The starting design is a nanobody set against a RodZ-like C-terminal domain-containing protein from Rhodospirillaceae. Every structure here is a prediction, and every verdict on binding is computed from those structures rather than measured.

The target sequence, possibly one domain of the protein, is: MLAAQGEARVVLRATSDSWILLRRNGALVVRRLLRKGDVYAVPDAEGLTLSVNESGGVEVYVDGRRASGGGGRNGIHLDPNRLKSGH

The starting nanobody is: QVQLVESGGGLAKPGGSLRLSCVATGTVSNILFMGWYRQAPGKDRELVAEIASDGSTLYADSVKGRFTISRDDAKNAVYLQMSDLKSEDTAVYYCNIILYTRIGGRAYVYTYWGQGTRVTVSS

Here is the predicted structure of the unmutated complex.
Amino acid sequence: MLAAQGEARVVLRATSDSWILLRRNGALVVRRLLRKGDVYAVPDAEGLTLSVNESGGVEVYVDGRRASGGGGRNGIHLDPNRLKSGH
Amino acid sequence: QVQLVESGGGLAKPGGSLRLSCVATGTVSNILFMGWYRQAPGKDRELVAEIASDGSTLYADSVKGRFTISRDDAKNAVYLQMSDLKSEDTAVYYCNIILYTRIGGRAYVYTYWGQGTRVTVSS
Repeated sequence: MLAAQGEARVVLRATSDSWILLRRNGALVVRRLLRKGDVYAVPDAEGLTLSVNESGGVEVYVDGRRASGGGGRNGIHLDPNRLKSGH
Repeated sequence: QVQLVESGGGLAKPGGSLRLSCVATGTVSNILFMGWYRQAPGKDRELVAEIASDGSTLYADSVKGRFTISRDDAKNAVYLQMSDLKSEDTAVYYCNIILYTRIGGRAYVYTYWGQGTRVTVSS
């Protein structure tokens, strides 16, 4: 399934079948399987961290452009301003 | 609104070729991703190929080396060149695009699907 639609500055693109975990303040808010090619829009991404079960299995886009520093697998901050700054 | 116009499907023999086209019309903004999915009877829909705005591509393992995706942003079009076709490529092929747009200073993501074009590979 796919269809990401709505207000979102951050978008995830699965490059392989990947389990994603989104946490806010340590609490799990999303656990979801993304199939290769799936696009997942992340509304309200401020304060969220992303963990992926496979390194490089998910690419992060912010404001329509691929984020340069967002390619790890554990605890990636999804705050839009952090992603745009490359930290 | 955006409409997707798909073409190029049809009947092919094993080893043959087909070229699928999909053109987005209407109020088309920045297209972040363009791609093709397929669904055979009794099976789940699966990715065939996808191409991002930066030109990076993804392919299903089953089509690597046989299919090539490309996009033409001036025409808002995506193409799938299908070569060395096999019976397992028989499916309905769906064009998919993901748009990124700004409205009133806010960022929005929209997804659109084509109606599907049938590809049949049989001797």

Numbering runs sequentially along each chain, with no antibody scheme. The binder's Phe33, in CDR1, rests on target Arg13, Val39 and Tyr61. In CDR2, Glu50 forms a salt bridge with target Arg13, and Leu58 lies against target Thr15 and Lys36. CDR3 runs beside the target's N-terminal loop, making backbone hydrogen bonds to its Gly6 and Ala8.

What happens with Tyr59 to Phe, Arg106 to Ala and Tyr110 to Phe? The binder's Tyr59 bonds through its backbone to target Lys36, Arg106 forms a salt bridge with target Glu7, and Tyr110 grazes target Ala4 and Gln5. Predicted binding is weaker. Phe59 keeps the backbone bond and Phe110 settles against target Gln5, but Ala106 hardly reaches Glu7, so the missing arginine is the likeliest cause.

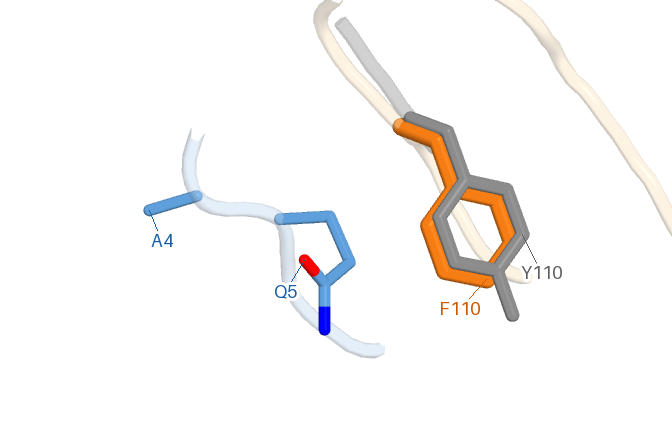
Tyr110 to Phe beside target Ala4 and Gln5, with the old side chain gray, the new one orange and target residues blue. These views use one predicted model apiece and draw its polar contacts as dashes; the description keeps to bonds found in a majority of the models.

How about Phe33 to Trp, Arg106 to His and Thr111 to Leu? Phe33 sits on target Arg13, Val39 and Tyr61, Arg106 pairs with target Glu7, and Thr111 skims target Ala3 through Gln5. The result is a large predicted loss. The variant cannot be placed reliably. Tryptophan may be too bulky here, though the three mutations cannot be separated.

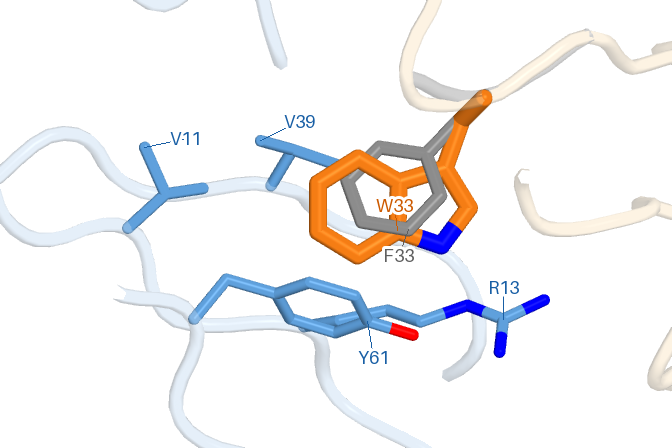
Phe33 to Trp, laid onto the earlier pose, with target Val11, Arg13, Val39 and Tyr61.

What follows from Ile51 to Met, Tyr100 to Trp and Arg106 to Gln? Ile51 just reaches target Arg13, Tyr100 covers target Asp63 and Gly64, and Arg106 holds target Glu7. Computed binding goes down sharply. Trp100 covers the same residues, while Met51 and Gln106 make no lasting contact. Removing the positive charge near target Glu7 probably contributes.

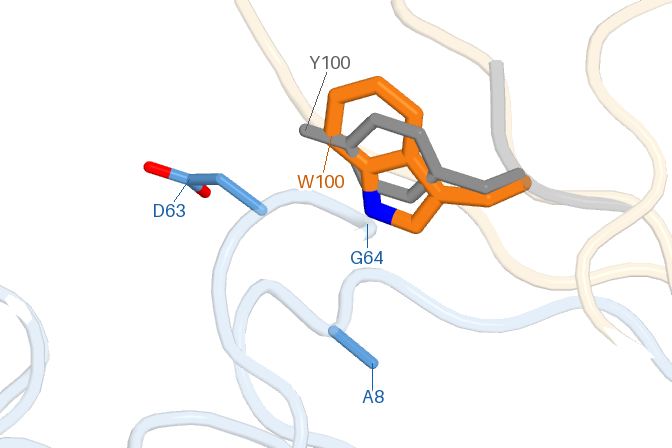
Tyr100 to Trp near target Ala8, Asp63 and Gly64.

And Glu50 to Lys, with Leu58 to Val and Tyr110 to Leu? Glu50 pairs with target Arg13, Leu58 leans on target Thr15 and Lys36, and Tyr110 brushes target Ala4 and Gln5. This is predicted to be very damaging. Val58 keeps its neighbours and Leu110 meets target Gln5, but Lys50 trades the salt bridge for a hydrogen bond to the backbone of target Gly37. The binder's Leu32 and Tyr108 also lose some packing. A positive charge beside target Arg13 plausibly unsettles the fit.

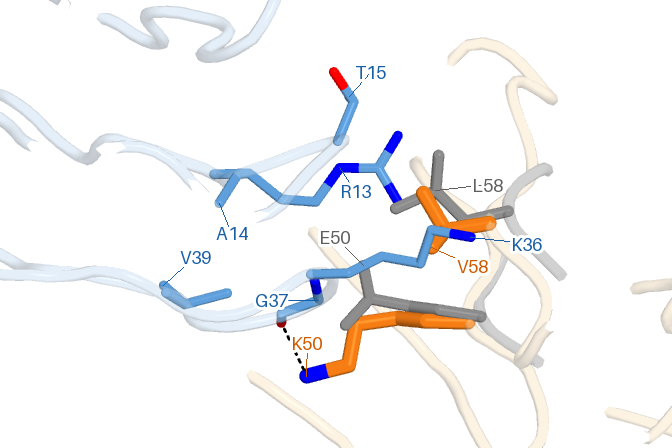
Leu58 to Val and Glu50 to Lys near target Arg13, Thr15, Lys36 and Gly37.

What does Ser53 to Arg do alone, given that this CDR2 serine only grazes target Gly64? It is predicted to impair binding severely, and no dependable pose emerges. Arginine's bulk, or its charge near target Arg65 and Arg66, may be responsible.

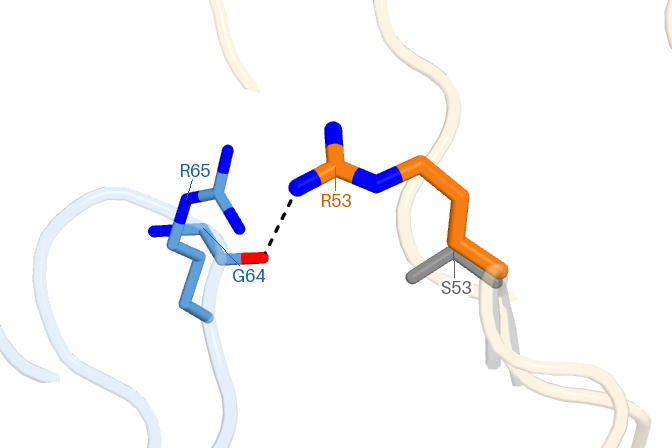
Ser53 to Arg beside target Gly64 and Arg65.

How do Leu32 to Glu, Asp54 to Glu and Tyr59 to Phe fare together? Leu32 rests on target Tyr61 and Gly64, Asp54 lightly touches target Arg66, and the backbone of Tyr59 bonds to target Lys36. Predicted binding is far weaker, with the placement uncertain. One suspect is the charge at position 32, since burying a carboxylate where leucine sat is usually costly.

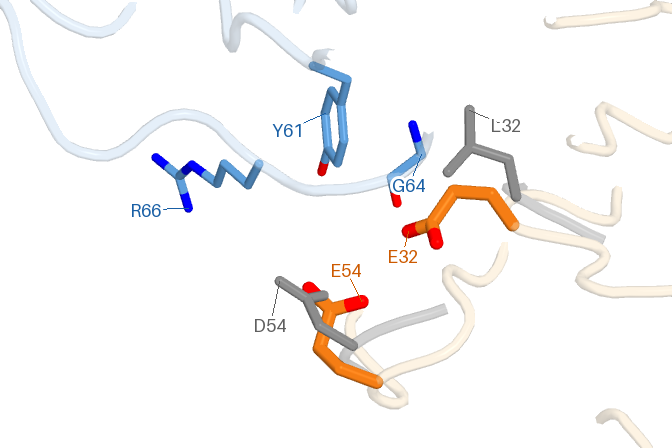
Leu32 to Glu and Asp54 to Glu near target Tyr61, Gly64 and Arg66.

What of Leu58 to Phe alone, where the leucine meets target Thr15 and Lys36? Computed binding goes down steeply, and the complex has no trustworthy arrangement. Both side chains are hydrophobic, so shape seems to matter: a rigid ring may not fit where leucine does.

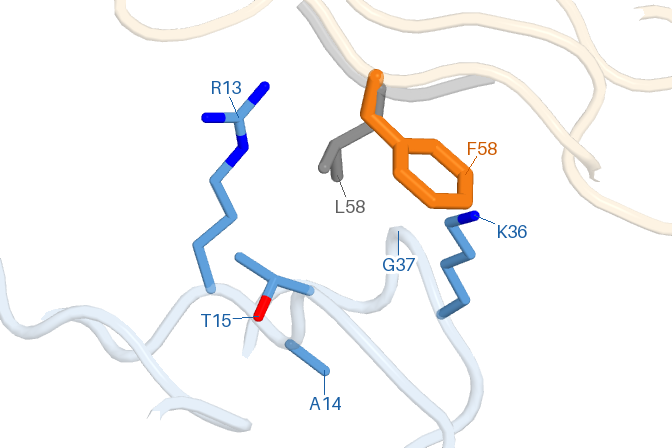
Leu58 to Phe, laid onto the earlier pose, with target Arg13, Thr15 and Lys36.

What comes of Tyr108 to Ala in CDR3, where the ring lies along target Gly6 and Glu7? This trial gives a predicted loss. Ala108 retains only a faint touch on Gly6, which suggests that the ring's broad contact with the target loop is useful.

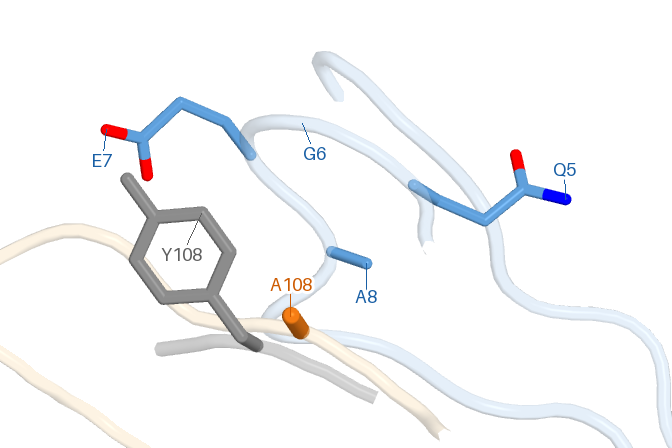
Tyr108 to Ala beside target Gln5, Gly6, Glu7 and Ala8.

What if Asp54 to Leu accompanies Leu58 to Ala? Asp54 sits at the edge of target Arg66, and Leu58 against target Thr15 and Lys36. The pair is predicted to be highly damaging, and leaves no reliable pose. Alanine may open a gap, and leucine removes a negative charge near a target arginine; either could matter.

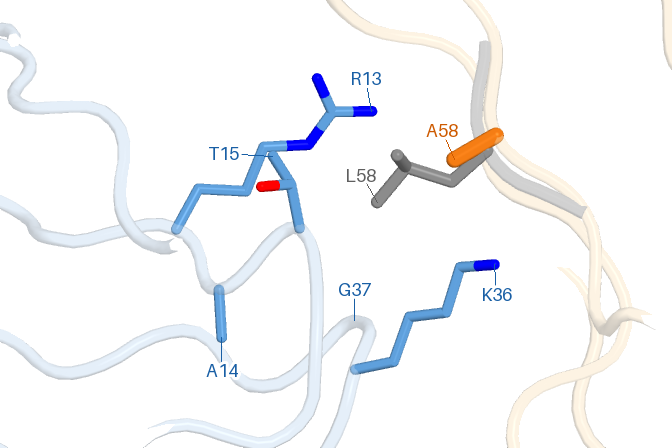
Leu58 to Ala, laid onto the earlier pose, with target Arg13, Thr15 and Lys36.

How does the binder respond to Ala52 to Ser with Thr111 to Tyr? Ala52, in CDR2, brushes target Arg13 and Tyr61, while Thr111, in CDR3, skims target Ala3 through Gln5. The mutations are predicted to be tolerated, with little change. Ser52 stays at the margin. Tyr111 rests on target Val39 and bonds to the backbones of target Val39 and Ala41, and the binder's Val109 now meets Ala41 too. These added contacts do not explain the flat result, and the starting design remains the best design so far.

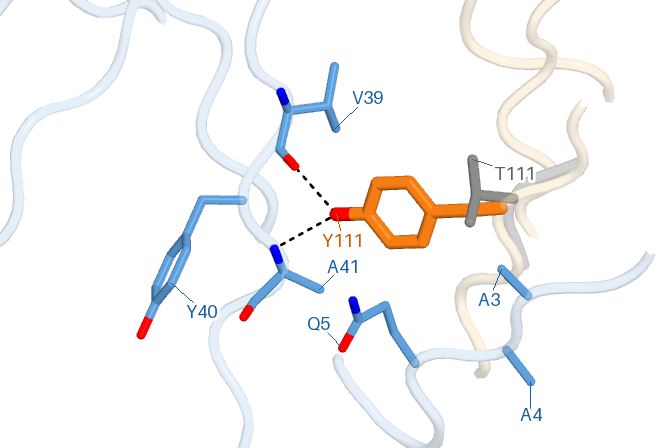
Thr111 to Tyr near target Ala3, Gln5, Val39 and Ala41.

Where do Leu58 to Arg and Arg106 to Tyr lead? The old side chains touch target Thr15 and Lys36, and target Glu7, respectively. Predicted binding is much weaker, and the binder's position is unresolved. Arg58 would presumably face repulsion from target Arg13 and Lys36, while Tyr106 cannot form a salt bridge.

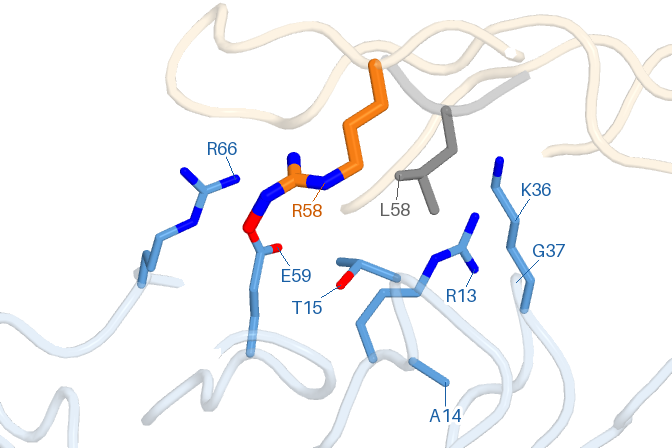
Leu58 to Arg with target Arg13, Thr15 and Lys36.

What about Ser53 to His with Tyr108 to Arg? Ser53 just reaches target Gly64, and Tyr108 covers target Gly6 and Glu7. Computed binding goes down. His53 makes only glancing contact with target Tyr61 and Gly64 through Arg66, and Arg108 keeps Gly6 but lets go of Glu7 despite their opposite charges. As with alanine at 108, the missing ring is a plausible cause, though the histidine may share the blame.

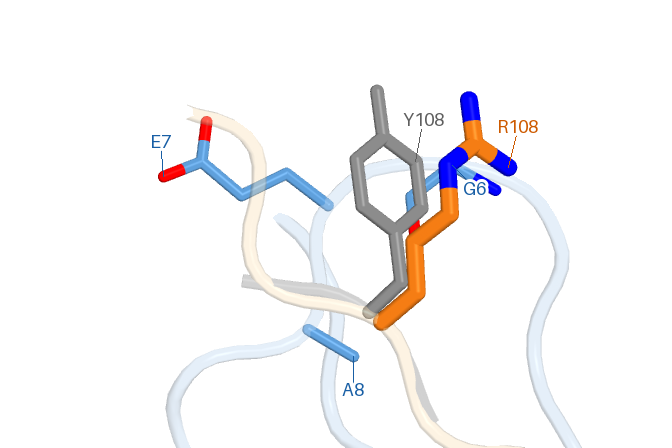
Tyr108 to Arg beside target Gly6, Glu7 and Ala8.

What do Ile98 to Val and Ala107 to Arg, both in CDR3, bring? Ile98 leans on target Val39, while Ala107 rests on target Arg9 and shares a backbone hydrogen bond with target Ala8. This is a predicted gain, and both mutations are carried forward. Val98 still meets Val39. Arg107 keeps the alanine's contacts and reaches target Asp63, lying against it and forming a salt bridge. That pairing may outweigh the nearby positive charges of target Arg9 and Lys84, although neither mutation is tested alone.

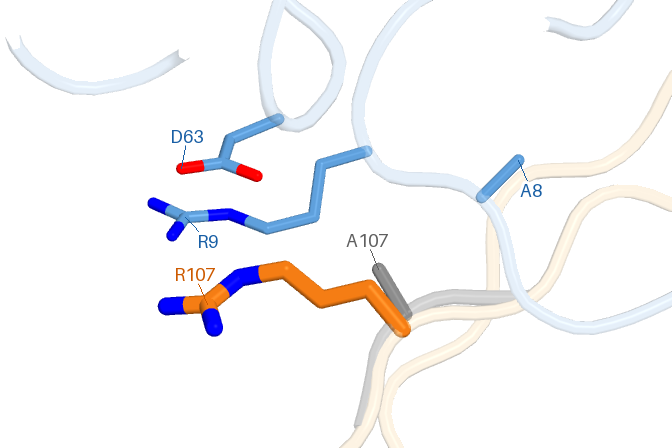
Ala107 to Arg near target Ala8, Arg9 and Asp63.

On this background, what does Leu58 to Tyr do? The leucine now lies against target Arg13 as well as Thr15 and Lys36. The mutation is predicted to impair binding greatly, and the binder finds no clear placement. Like the phenylalanine trial, this suggests that an aromatic ring fits poorly here.

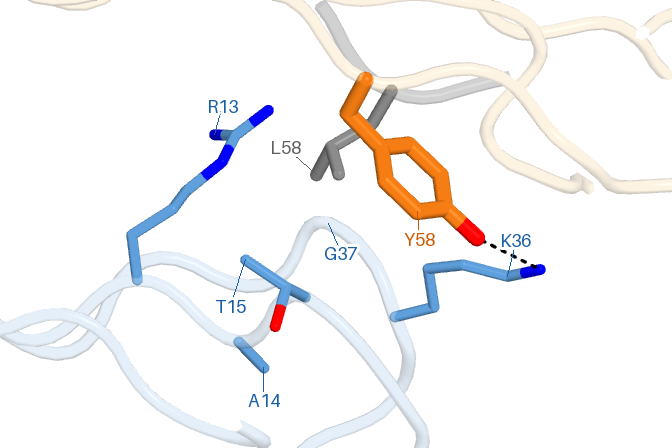
Leu58 to Tyr with target Arg13, Thr15 and Lys36.

How do Thr57 to Asp, Tyr100 to Trp and Arg106 to Lys compare with the best design so far? Thr57 grazes target Arg13, Tyr100 covers target Asp63 and Gly64, and Arg106 pairs with target Glu7. Predicted binding is about the same, and none is kept. Asp57 and Trp100 make the old contacts, and the backbone of the binder's Ser56 gains a hydrogen bond to target Arg13. Lys106 loses the salt bridge but stays against Glu7, so a long, positive side chain may be enough there.

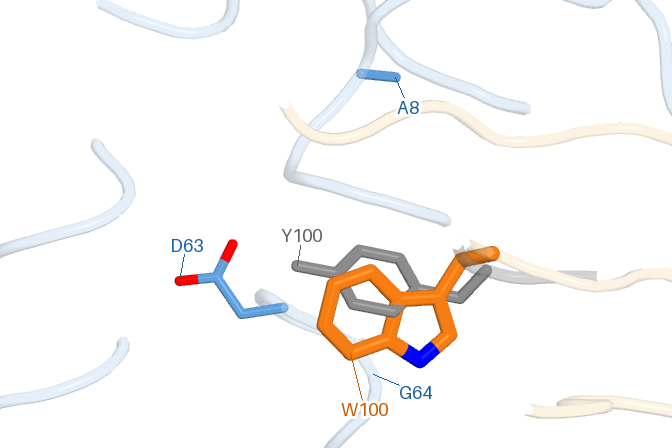
Tyr100 to Trp beside target Ala8, Asp63 and Gly64.

And Thr101 to Arg with Val109 to Leu, both in CDR3? Thr101 has no regular partner on the target, while Val109 sits on target Val11 and Ala41 and bonds backbone to backbone with target Gly6. The pair is predicted to be damaging. Arg101 finds no partner either, and Leu109 keeps the packing but loses the hydrogen bond. The binder's Arg107 and Thr111 also slip off target Arg9 and Ala3, so the larger leucine may be pushing CDR3 out of line.

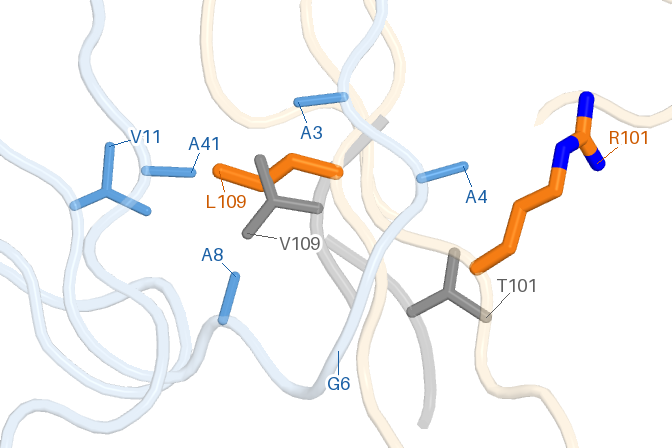
Val109 to Leu and Thr101 to Arg with target Gly6, Val11 and Ala41.

What does Ala52 to Ser do by itself, at the fringe of target Arg13 and Tyr61? Computed binding is essentially unchanged, and the alanine stays. Serine touches the same residues just as lightly, which probably explains the result, although elsewhere the binder's Thr111 leaves target Ala3.

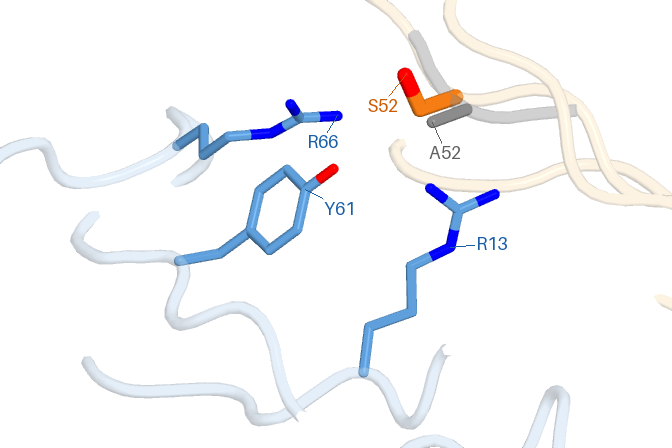
Ala52 to Ser near target Arg13, Tyr61 and Arg66.

What about Thr111 to Asp? In the best design so far, the threonine rests on target Ala3 and bonds through its backbone to target Gln5. The mutation is predicted to be advantageous, and it is kept. Asp111 lies against target Leu2 instead, as does the binder's Val109. In the framework, Tyr37 bonds to the backbone of target Met1 and Arg45 leans on that residue, while Leu47 leaves target Gly37. The benefit seems to come from the target's N-terminus settling against the binder, since the aspartate makes no salt bridge to the target.

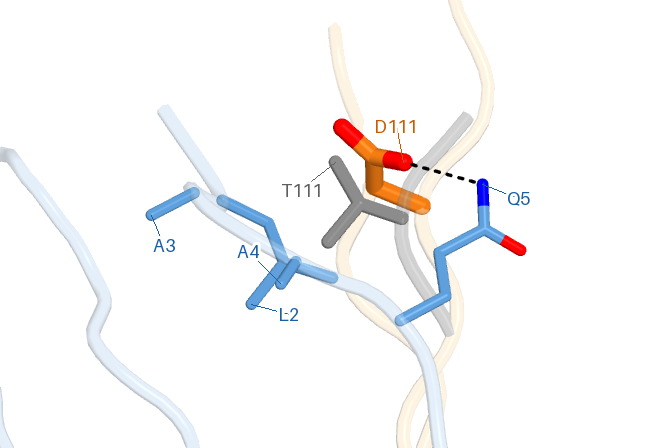
Thr111 to Asp beside target Leu2, Ala3, Ala4 and Gln5.

What results from Asp54 to Glu, Leu99 to Ile and Tyr100 to Phe? Asp54 brushes target Tyr61 and Arg66, Leu99 has no lasting target contact, and Tyr100 covers target Asp63 and Gly64, with a hydrogen bond to Asp63. Predicted binding is stronger, and all three are kept. Glu54 forms a salt bridge with target Arg66 and both rests on and bonds to target Tyr61, despite nearing target Glu59. Ile99 stays out of contact, and Phe100 keeps the packing without the hydrogen bond. The binder's Asp111 gains a backbone bond to target Gln5, while Arg107 loses its packing on Asp63 but keeps the salt bridge. Glutamate's longer reach is a likely contributor, though it is not isolated, and its presence here casts further suspicion on Leu32 to Glu in the earlier trial.

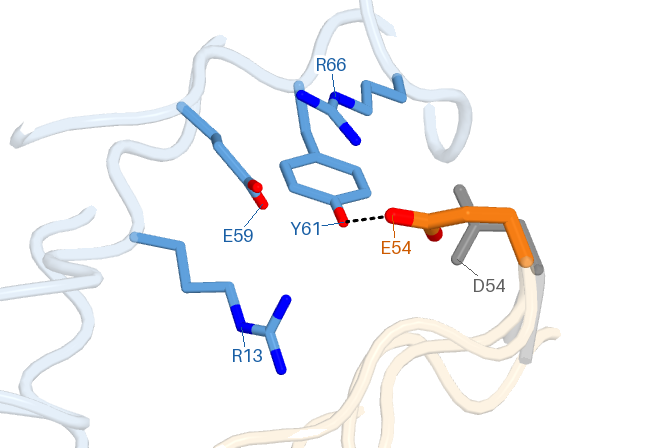
Asp54 to Glu near target Arg13, Glu59, Tyr61 and Arg66.

The overall best design carries Asp54 to Glu, Ile98 to Val, Leu99 to Ile, Tyr100 to Phe, Ala107 to Arg and Thr111 to Asp. Its predicted binding is far stronger than that of the starting design, and its interface is modelled with confidence.

Its sequence is: QVQLVESGGGLAKPGGSLRLSCVATGTVSNILFMGWYRQAPGKDRELVAEIASEGSTLYADSVKGRFTISRDDAKNAVYLQMSDLKSEDTAVYYCNIVIFTRIGGRRYVYDYWGQGTRVTVSS

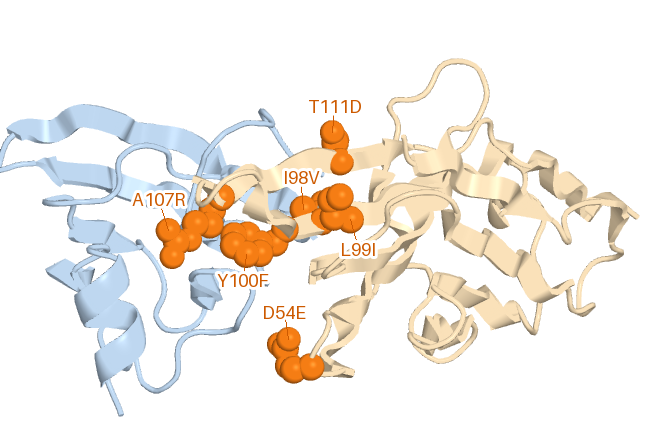
The whole final complex, with the target pale blue, the binder pale orange and the side chains that differ from the start as orange spheres.

What, then, does this target want from a binder? The predictions favor hydrophobic side chains of the right size, with Phe33 over target Arg13, Val39 and Tyr61, Leu32 beside it, and Leu58 against target Thr15 and Lys36. Around these they favor complementary charges: glutamates at 50 and 54 for target Arg13 and Arg66, and long, positive side chains at 106 and 107 for target Glu7 and Asp63. In CDR3 they favor aromatic rings at 100 and 108, valine at 109 with its backbone bond to target Gly6 intact, and aspartate at 111 beside the target's N-terminus.

The clearest things to avoid, each a predicted loss on its own, are a ring at 58, arginine at 53 and alanine at 108. Combined trials also argue against other replacements for Leu58, glutamate at 32, tryptophan at 33, lysine at 50, leucine at 109 and giving up the positive charge at 106.